The starting design was a 126-residue nanobody (VHH) modelled against a cold-shock protein from Bacteroidota, or possibly one domain of it.

Target sequence: MSPENIPLGIPKLENLPVDPIRSGTVTFFNESKGYGFIRDAQTQESLFVHVNGIAEQIKEGNTVTFQVEKGAKGLNAVKVKRLAK

Starting design: EVQLVESGGGLVQAGDSLRLSCTASGRSISSLNVAWFRQAPGKEREFVSVIFLEDGYTDYADSVRGRFSISADSAKNTVYLQMNSLKPEDTAVYYCAVTSADDPPHINNEDDYDHWGQGTQVTVSS

This is the structural model for those sequences.
């Protein structure tokens, strides 16, 4: 059995940074105020999201993908996209 | 200016329940986001729970989810933290903290909260 998880042809750890794509669930979204929160599926942390970081409309209960960016007040979810399902 | 007074702490045994109160004065809690944080001896202060009174949104730290419940009584200008199935690891000073409903916090970031109570001690013995 040859698992695809073994990195073949990647000889170094100095590859250019790849922003990790995270997944989670929208736990709160207020359209009138333009912000909400996403619970990261792996860490169980709630991450702040501003409407400017969202590519498409989201609502409470949606499953989303996102990236994490440091902001002045802490970590933000950005590039938020709703999963098709 | 808002002022906050916590009460309801005490010494209980593991498995017991306890209800904390955070009573505000100076402003109605209906215009506030109210959170509970706790600090165990020798540890950093950590987020426990939050309620956004205007929206009714509530959230919890993973370590207390399913055991703690946050609620409010606007007539008494008071937010409650019902703590069930208490464990020795819940031993801490519990603080309530607030920010304006118009100033959304990163809910687990204590620097986003403008006003803090003095704290109430909860001790859970095994």
């Amino acid at each position: 059995m040859s698992p695809e998880n073994i990195p073949l042809g990647i000889p170094k750890l100095e590859n250019l940074p790849v922003d990790p794509i995270r997944s989670g669930t929208v736990t709160f979204f207020n359209e009138s105020k333009g912000y909400g929160f996403i619970r990261d599926a792996q860490t169980q942390e709630s991450l702040f999201v501003h409407v400017n970081g969202i590519a498409e409309q989201i609502k409470e209960g949606n499953t989303v993908t996102f990236q994490v960016e440091k902001g002045a007040k802490g970590l933000n979810a950005v590039k938020v996209k709703r999963l098709a399902k | 200016e808002v002022q906050l007074v916590e009460s309801g702490g005490g010494l209980v045994q593991a498995g017991d329940s306890l209800r904390l109160s955070c009573t505000a004065s100076g402003r109605s809690i209906s215009s506030l986001n109210v959170a509970w944080f706790r600090q165990a001896p020798g540890k950093e202060r950590e987020f426990v729970s939050v309620i956004f009174l205007e929206d009714g949104y509530t959230d919890y730290a993973d370590s207390v989810r399913g055991r703690f419940s946050i609620s409010a009584d606007s007539a008494k200008n008071t937010v409650y933290l019902q703590m069930n199935s208490l464990k020795p690891e819940d031993t801490a000073v519990y603080y309530c903290a607030v920010t304006s409903a118009d100033d959304p916090p990163h809910i687990n970031n204590e620097d986003d909260y403008d006003h803090w109570g003095q704290g109430t001690q909860v001790t859970v013995s095994s």

None of these binders was made or assayed, and all structures and binding effects are predictions. Residues are numbered sequentially along each chain, not by an antibody scheme.

The binder sat across the target's β-strands, covering an aromatic surface formed by Phe28, Tyr35, Phe37 and Phe48. CDR2 met this surface through Phe52, Asp55 and Tyr57, and CDR3 through Pro104, His106 and Ile107. Polar contacts surrounded it, including salt bridges from binder Glu54 to target Lys33 and from binder Asp103 to target Lys73. In the framework, Asp62 rested against target Gln44, and Arg65 lay near the like-charged target Arg39. Each mutant was compared with its parent, the best design at that point.

## Mutant 1: Y57F

Tyr57 in CDR2 lay against target Thr27, Phe28 and Phe37 and hydrogen-bonded to Thr27. With its hydroxyl removed by Y57F, the design ranked about level with the parent, which was kept. Phe57 preserved the packing without the hydrogen bond, suggesting that the bond contributed little.

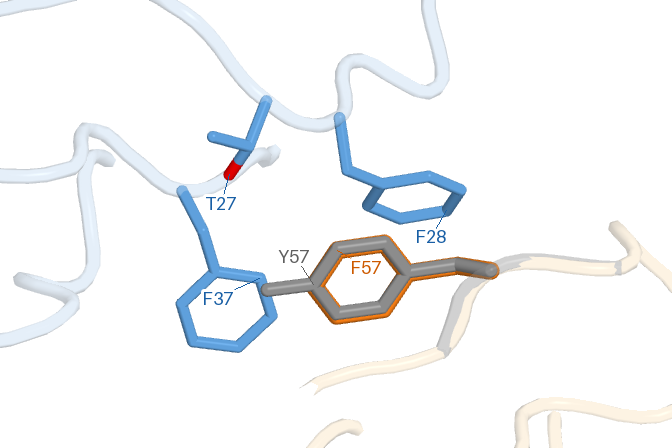
Y57F beside target Thr27, Phe28 and Phe37, with the parent laid onto the mutant's pose, the old side chain gray, the new one orange and target residues blue. These views use one predicted model apiece and draw its polar contacts as dashes; only those that persist from model to model count as bonds in the text.

## Mutant 2: P104G

P104G removed a CDR3 proline that rested on target Tyr35 and Phe48. Predicted binding was essentially unchanged, and the parent stayed. Gly104 only grazed those rings, but neighbouring binder Pro105 now met Tyr35, which may have compensated.

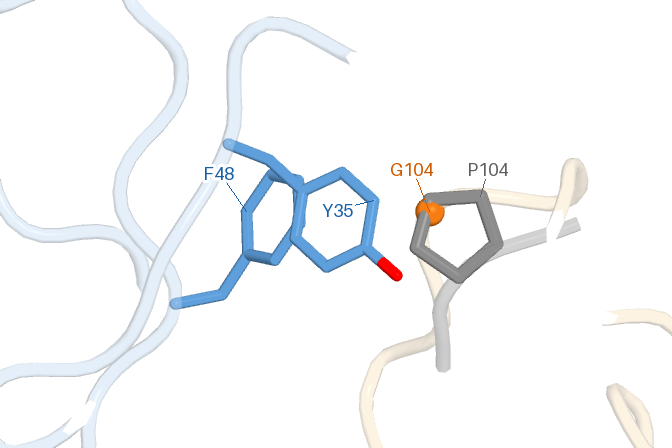
P104G with target Tyr35 and Phe48.

## Mutant 3: F52G

Phe52 in CDR2 nestled among target Phe28, Tyr35 and Phe37, and F52G deleted its side chain. The mutant scored far below the parent. It could not be placed reliably on the target, plausibly because the ring had anchored CDR2 in the aromatic cluster.

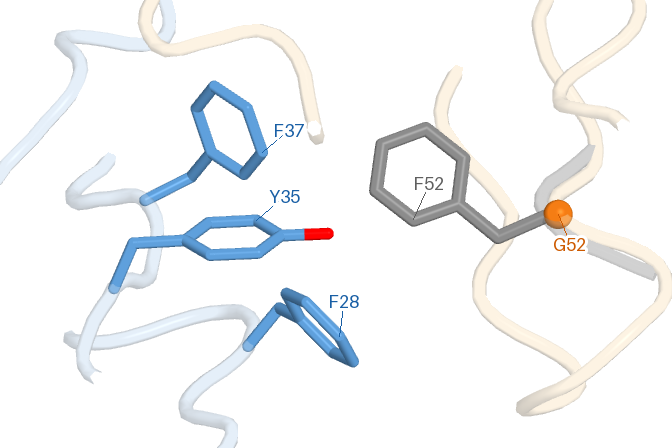
F52G laid onto the parent's pose, with target Phe28, Tyr35 and Phe37.

## Mutant 4: F52V

F52V put a small, branched hydrophobic residue in place of the same ring against target Phe28, Tyr35 and Phe37. It ranked worse than the parent. No dependable pose emerged; valine probably offered too little reach and flat surface to replace phenylalanine.

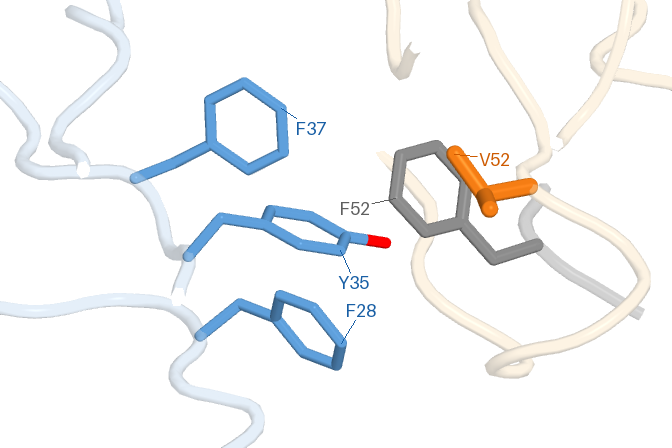
F52V with target Phe28, Tyr35 and Phe37.

## Mutant 5: D55G

Asp55 in CDR2 touched target Phe28 and hydrogen-bonded to Asn30. Trimming it away with D55G gave a predicted loss. The binding geometry became uncertain, so the cause could have been the missing contacts or the flexibility that glycine adds to a loop.

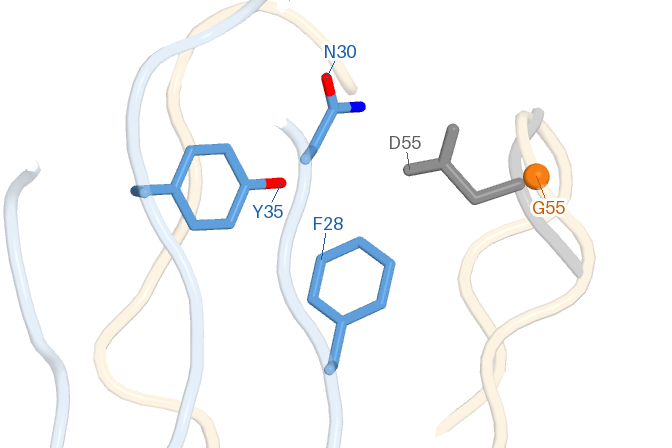
D55G laid onto the parent's pose, with target Phe28, Asn30 and Tyr35.

## Mutant 6: D103S

D103S replaced the CDR3 aspartate that formed a salt bridge with target Lys73. The mutant scored about the same as the parent and was not adopted. Ser103 made no lasting contact with the target, implying that the bridge was dispensable, as ion pairs exposed to water often are.

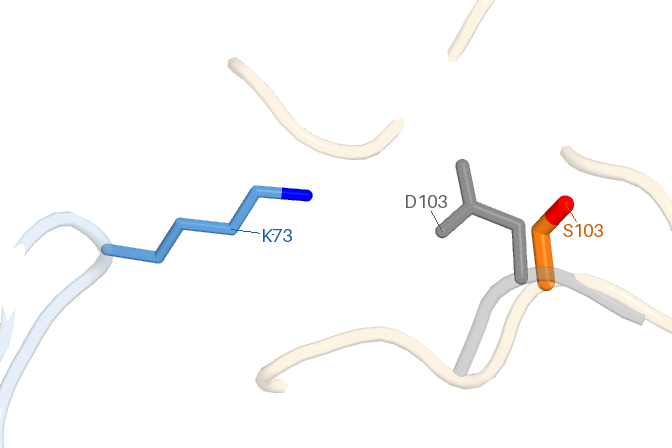
D103S with target Lys73.

## Mutant 7: Y57T

Y57T exchanged the CDR2 ring that covered target Thr27, Phe28 and Phe37 for a short side chain bearing a hydroxyl. Predicted binding was far weaker. The mutant had no well-defined pose, and the contrast with Y57F pointed to the ring as the important part of tyrosine.

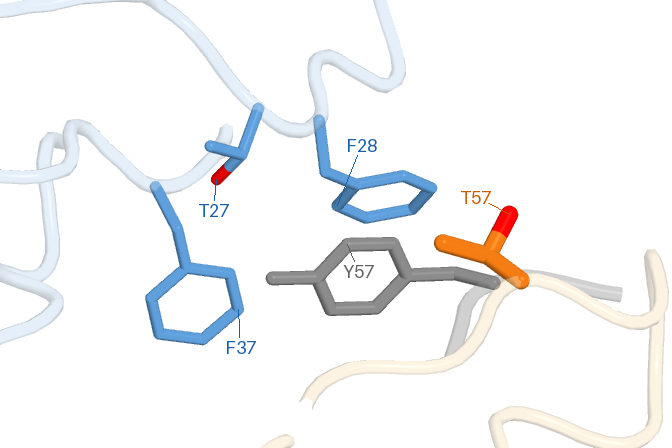
Y57T laid onto the parent's pose, with target Thr27, Phe28 and Phe37.

## Mutant 8: I107L

Ile107 in CDR3 contacted target Phe37 and Ser46, and I107L moved its branch point without changing its size. The mutant ranked better and became the parent. Leu107 stayed on Phe37 but left Ser46, so the contacts alone did not explain the gain. Leucine's shape may have suited the ring or the loop more comfortably.

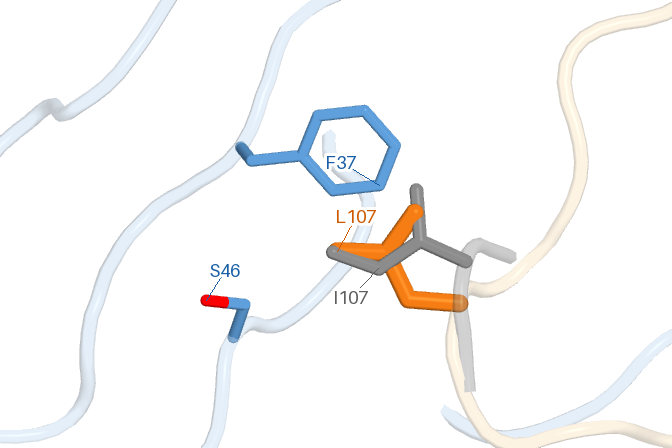
I107L with target Phe37 and Ser46.

## Mutant 9: D112Y

In the new parent, Asp112 of CDR3 lay against target Lys73. D112Y, which substituted a large neutral ring, scored below that parent. Tyr112 still touched Lys73, while binder Asp103 lost its salt bridge to the lysine. Because D103S had given up that bridge without evident cost, the added bulk was the likelier cause.

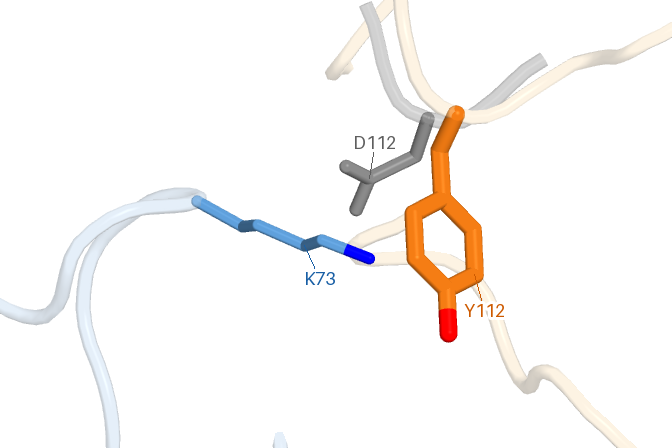
D112Y with target Lys73.

## Mutant 10: D112S

D112S replaced the same aspartate beside target Lys73 with a small neutral residue. The result was a predicted gain, and the change was carried forward. Ser112 had no persistent target contact, and the bridge from binder Asp103 to Lys73 again disappeared. That loss therefore could not explain the opposite outcomes of serine and tyrosine; the position may simply have favored a smaller side chain.

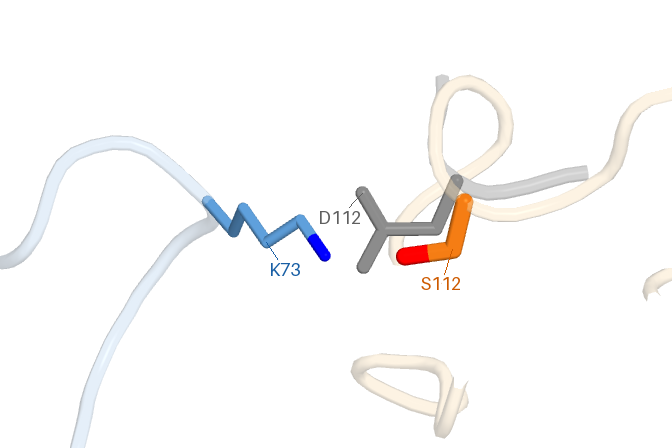
D112S with target Lys73.

## Mutant 11: P104Q

P104Q introduced a flexible, amide-bearing side chain where the CDR3 proline met target Tyr35 and Phe48. This mutant scored above the parent and replaced it. Gln104 kept contact with those rings and added a hydrogen bond to the backbone of target Lys33. Elsewhere, binder Asp55 gained a salt bridge to Lys33, and Pro105 settled against Tyr35. The Pro105 contact had also appeared in P104G without benefit, so retained packing combined with new polar contacts was the more likely explanation.

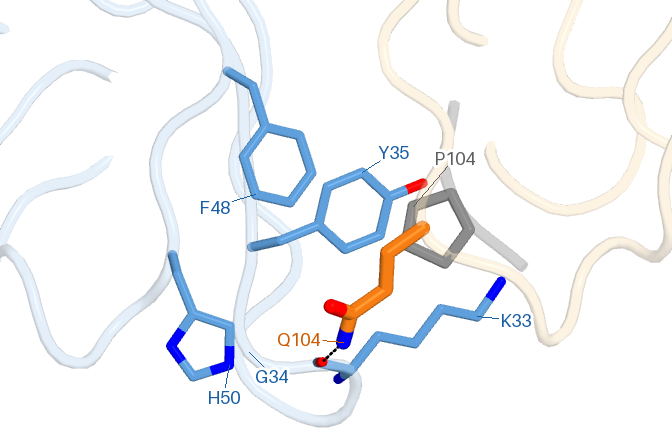
P104Q with target Lys33, Gly34, Tyr35, Phe48 and His50.

## Mutant 12: Y57T

Y57T was applied to the updated parent, where binder Tyr57 still covered target Thr27, Phe28 and Phe37 but no longer hydrogen-bonded to Thr27. The predicted loss was again large. No reliable pose was found, suggesting that the CDR3 changes had not relieved the dependence on this ring.

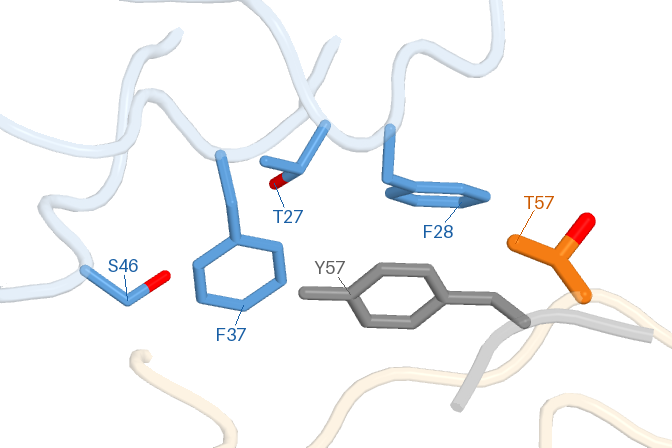
Y57T with target Thr27, Phe28, Phe37 and Ser46.

## Mutant 13: Y57W

Y57W enlarged the binder ring lying on target Thr27, Phe28 and Phe37. The ranking hardly moved, and tyrosine was retained. Trp57 covered the same residues and hydrogen-bonded to the Thr27 backbone. An aromatic face seemed sufficient here, with little to gain from extra size or polar contact.

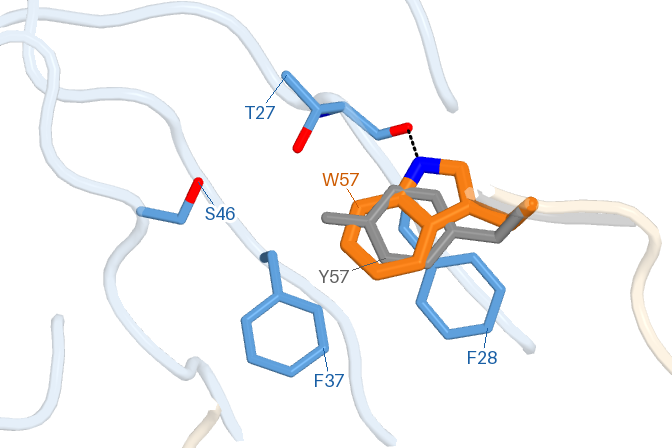
Y57W with target Thr27, Phe28, Phe37 and Ser46.

## Mutant 14: D103I

By this stage binder Asp103 only brushed target Tyr35, and D103I made it hydrophobic and β-branched. The mutant ranked far worse than the parent. Its placement was uncertain, and so slight an original contact did not account for the loss. Since serine had been tolerated in an earlier parent, isoleucine may have distorted the loop or been poorly suited to an exposed site.

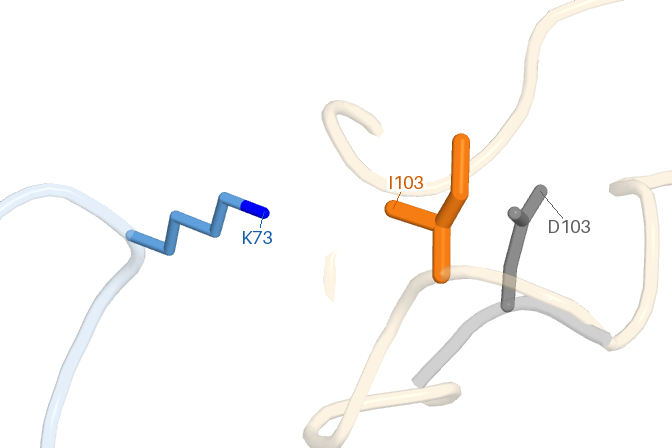
D103I laid onto the parent's pose, with target Lys73.

## Mutant 15: Y57G

Y57G removed the entire CDR2 side chain that lay across target Thr27, Phe28 and Phe37. Predicted binding weakened sharply. As with threonine, the complex had no trustworthy arrangement, consistent with a need for aromatic packing at this position.

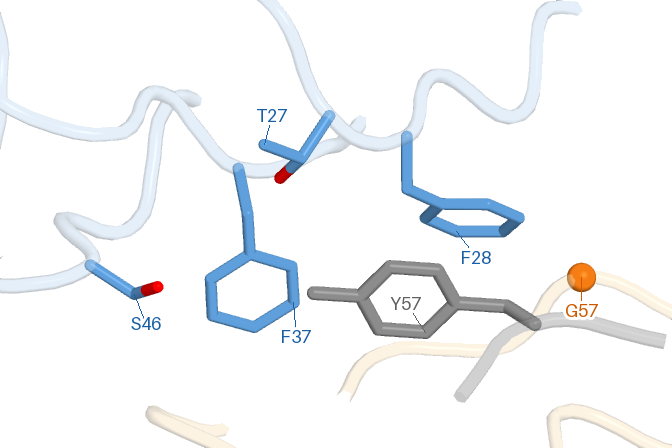
Y57G with target Thr27, Phe28, Phe37 and Ser46.

## Mutant 16: F52Y

F52Y added a hydroxyl to the binder ring seated among target Phe28, Tyr35 and Phe37. A large predicted loss followed, greater than valine had caused in the starting design. Without a reliable pose the reason remained open, but the cluster may have offered the hydroxyl neither room nor a hydrogen-bonding partner.

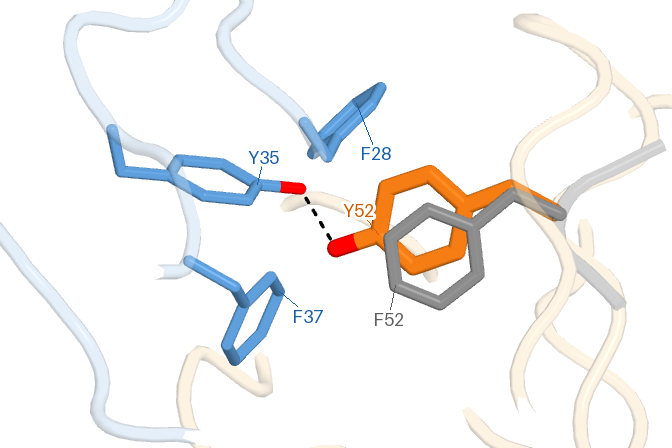
F52Y with target Phe28, Tyr35 and Phe37.

## Mutant 17: H106Y

His106 in CDR3 contacted target Phe48, Lys73 and Gly74 and hydrogen-bonded to Asn76. H106Y scored on a par with the parent, which was kept. Tyr106 preserved these interactions and also packed against Asn76. However, binder Phe52 lost contact with target Tyr35, and binder Asp59 lost its hydrogen bond to target Ser46, possibly cancelling any local benefit.

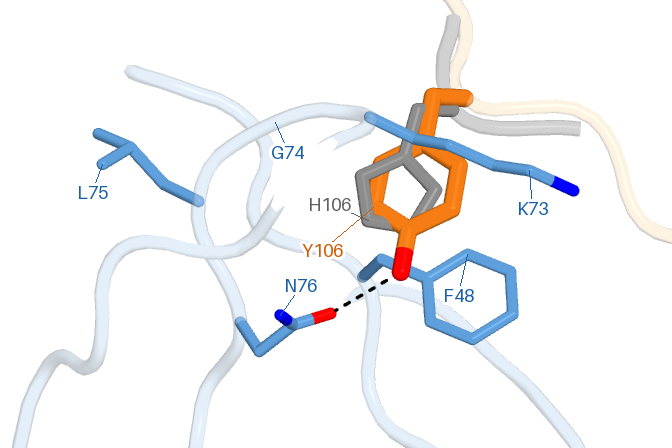
H106Y with target Phe48, Lys73, Gly74, Leu75 and Asn76.

## Mutant 18: A101W

Ala101 in CDR3 made a backbone hydrogen bond to target Lys33, and A101W gave it a much larger side chain. Predicted binding was weaker than the parent's. Trp101 found no stable target contact, and binder Gln104 lost both its bond to Lys33 and its packing on Tyr35. Binder Asp102 gained a salt bridge to target Lys73 and Pro105 reached target Phe48, but this apparent loop rearrangement seemed to cost more than it returned.

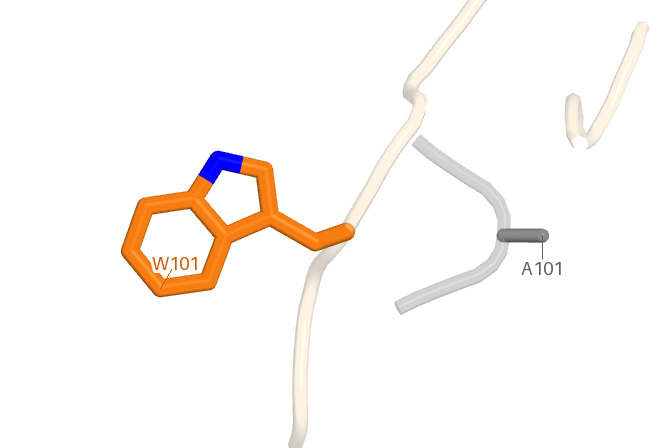
A101W with the parent laid onto the mutant's pose and no target residue near enough to be drawn.

## The best design and what the target favored

The best design was mutant 11, which carried I107L, D112S and P104Q, all in CDR3. It ranked far better than the starting design, and its interface was predicted with confidence.

Final design: EVQLVESGGGLVQAGDSLRLSCTASGRSISSLNVAWFRQAPGKEREFVSVIFLEDGYTDYADSVRGRFSISADSAKNTVYLQMNSLKPEDTAVYYCAVTSADDQPHLNNEDSYDHWGQGTQVTVSS

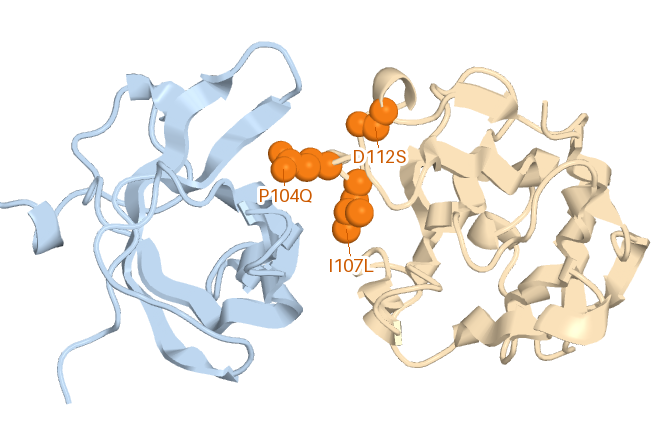
The whole final complex, with the target pale blue, the binder pale orange and the side chains changed by P104Q, I107L and D112S as orange spheres.

The predictions favored aromatic CDR2 side chains against the target's aromatic surface. Binder position 52, among target Phe28, Tyr35 and Phe37, did best with phenylalanine, whereas position 57 accepted tyrosine, phenylalanine or tryptophan. Beside them, Asp55 was preferred to glycine and made polar contacts with target Asn30 and Lys33 in the final model.

In CDR3, the predictions favored leucine at 107 against target Phe37, a small serine at 112, and glutamine at 104, which combined packing on target Tyr35 and Phe48 with a bond to the Lys33 backbone. Histidine and tyrosine served about equally at 106, beside target Phe48 and Asn76. A salt bridge to target Lys73 appeared unnecessary.

The changes to avoid, by these predictions, were loss of the ring at 52 or 57, a hydroxyl on Phe52, glycine at 55, isoleucine at 103 and bulky aromatics at 101 or 112.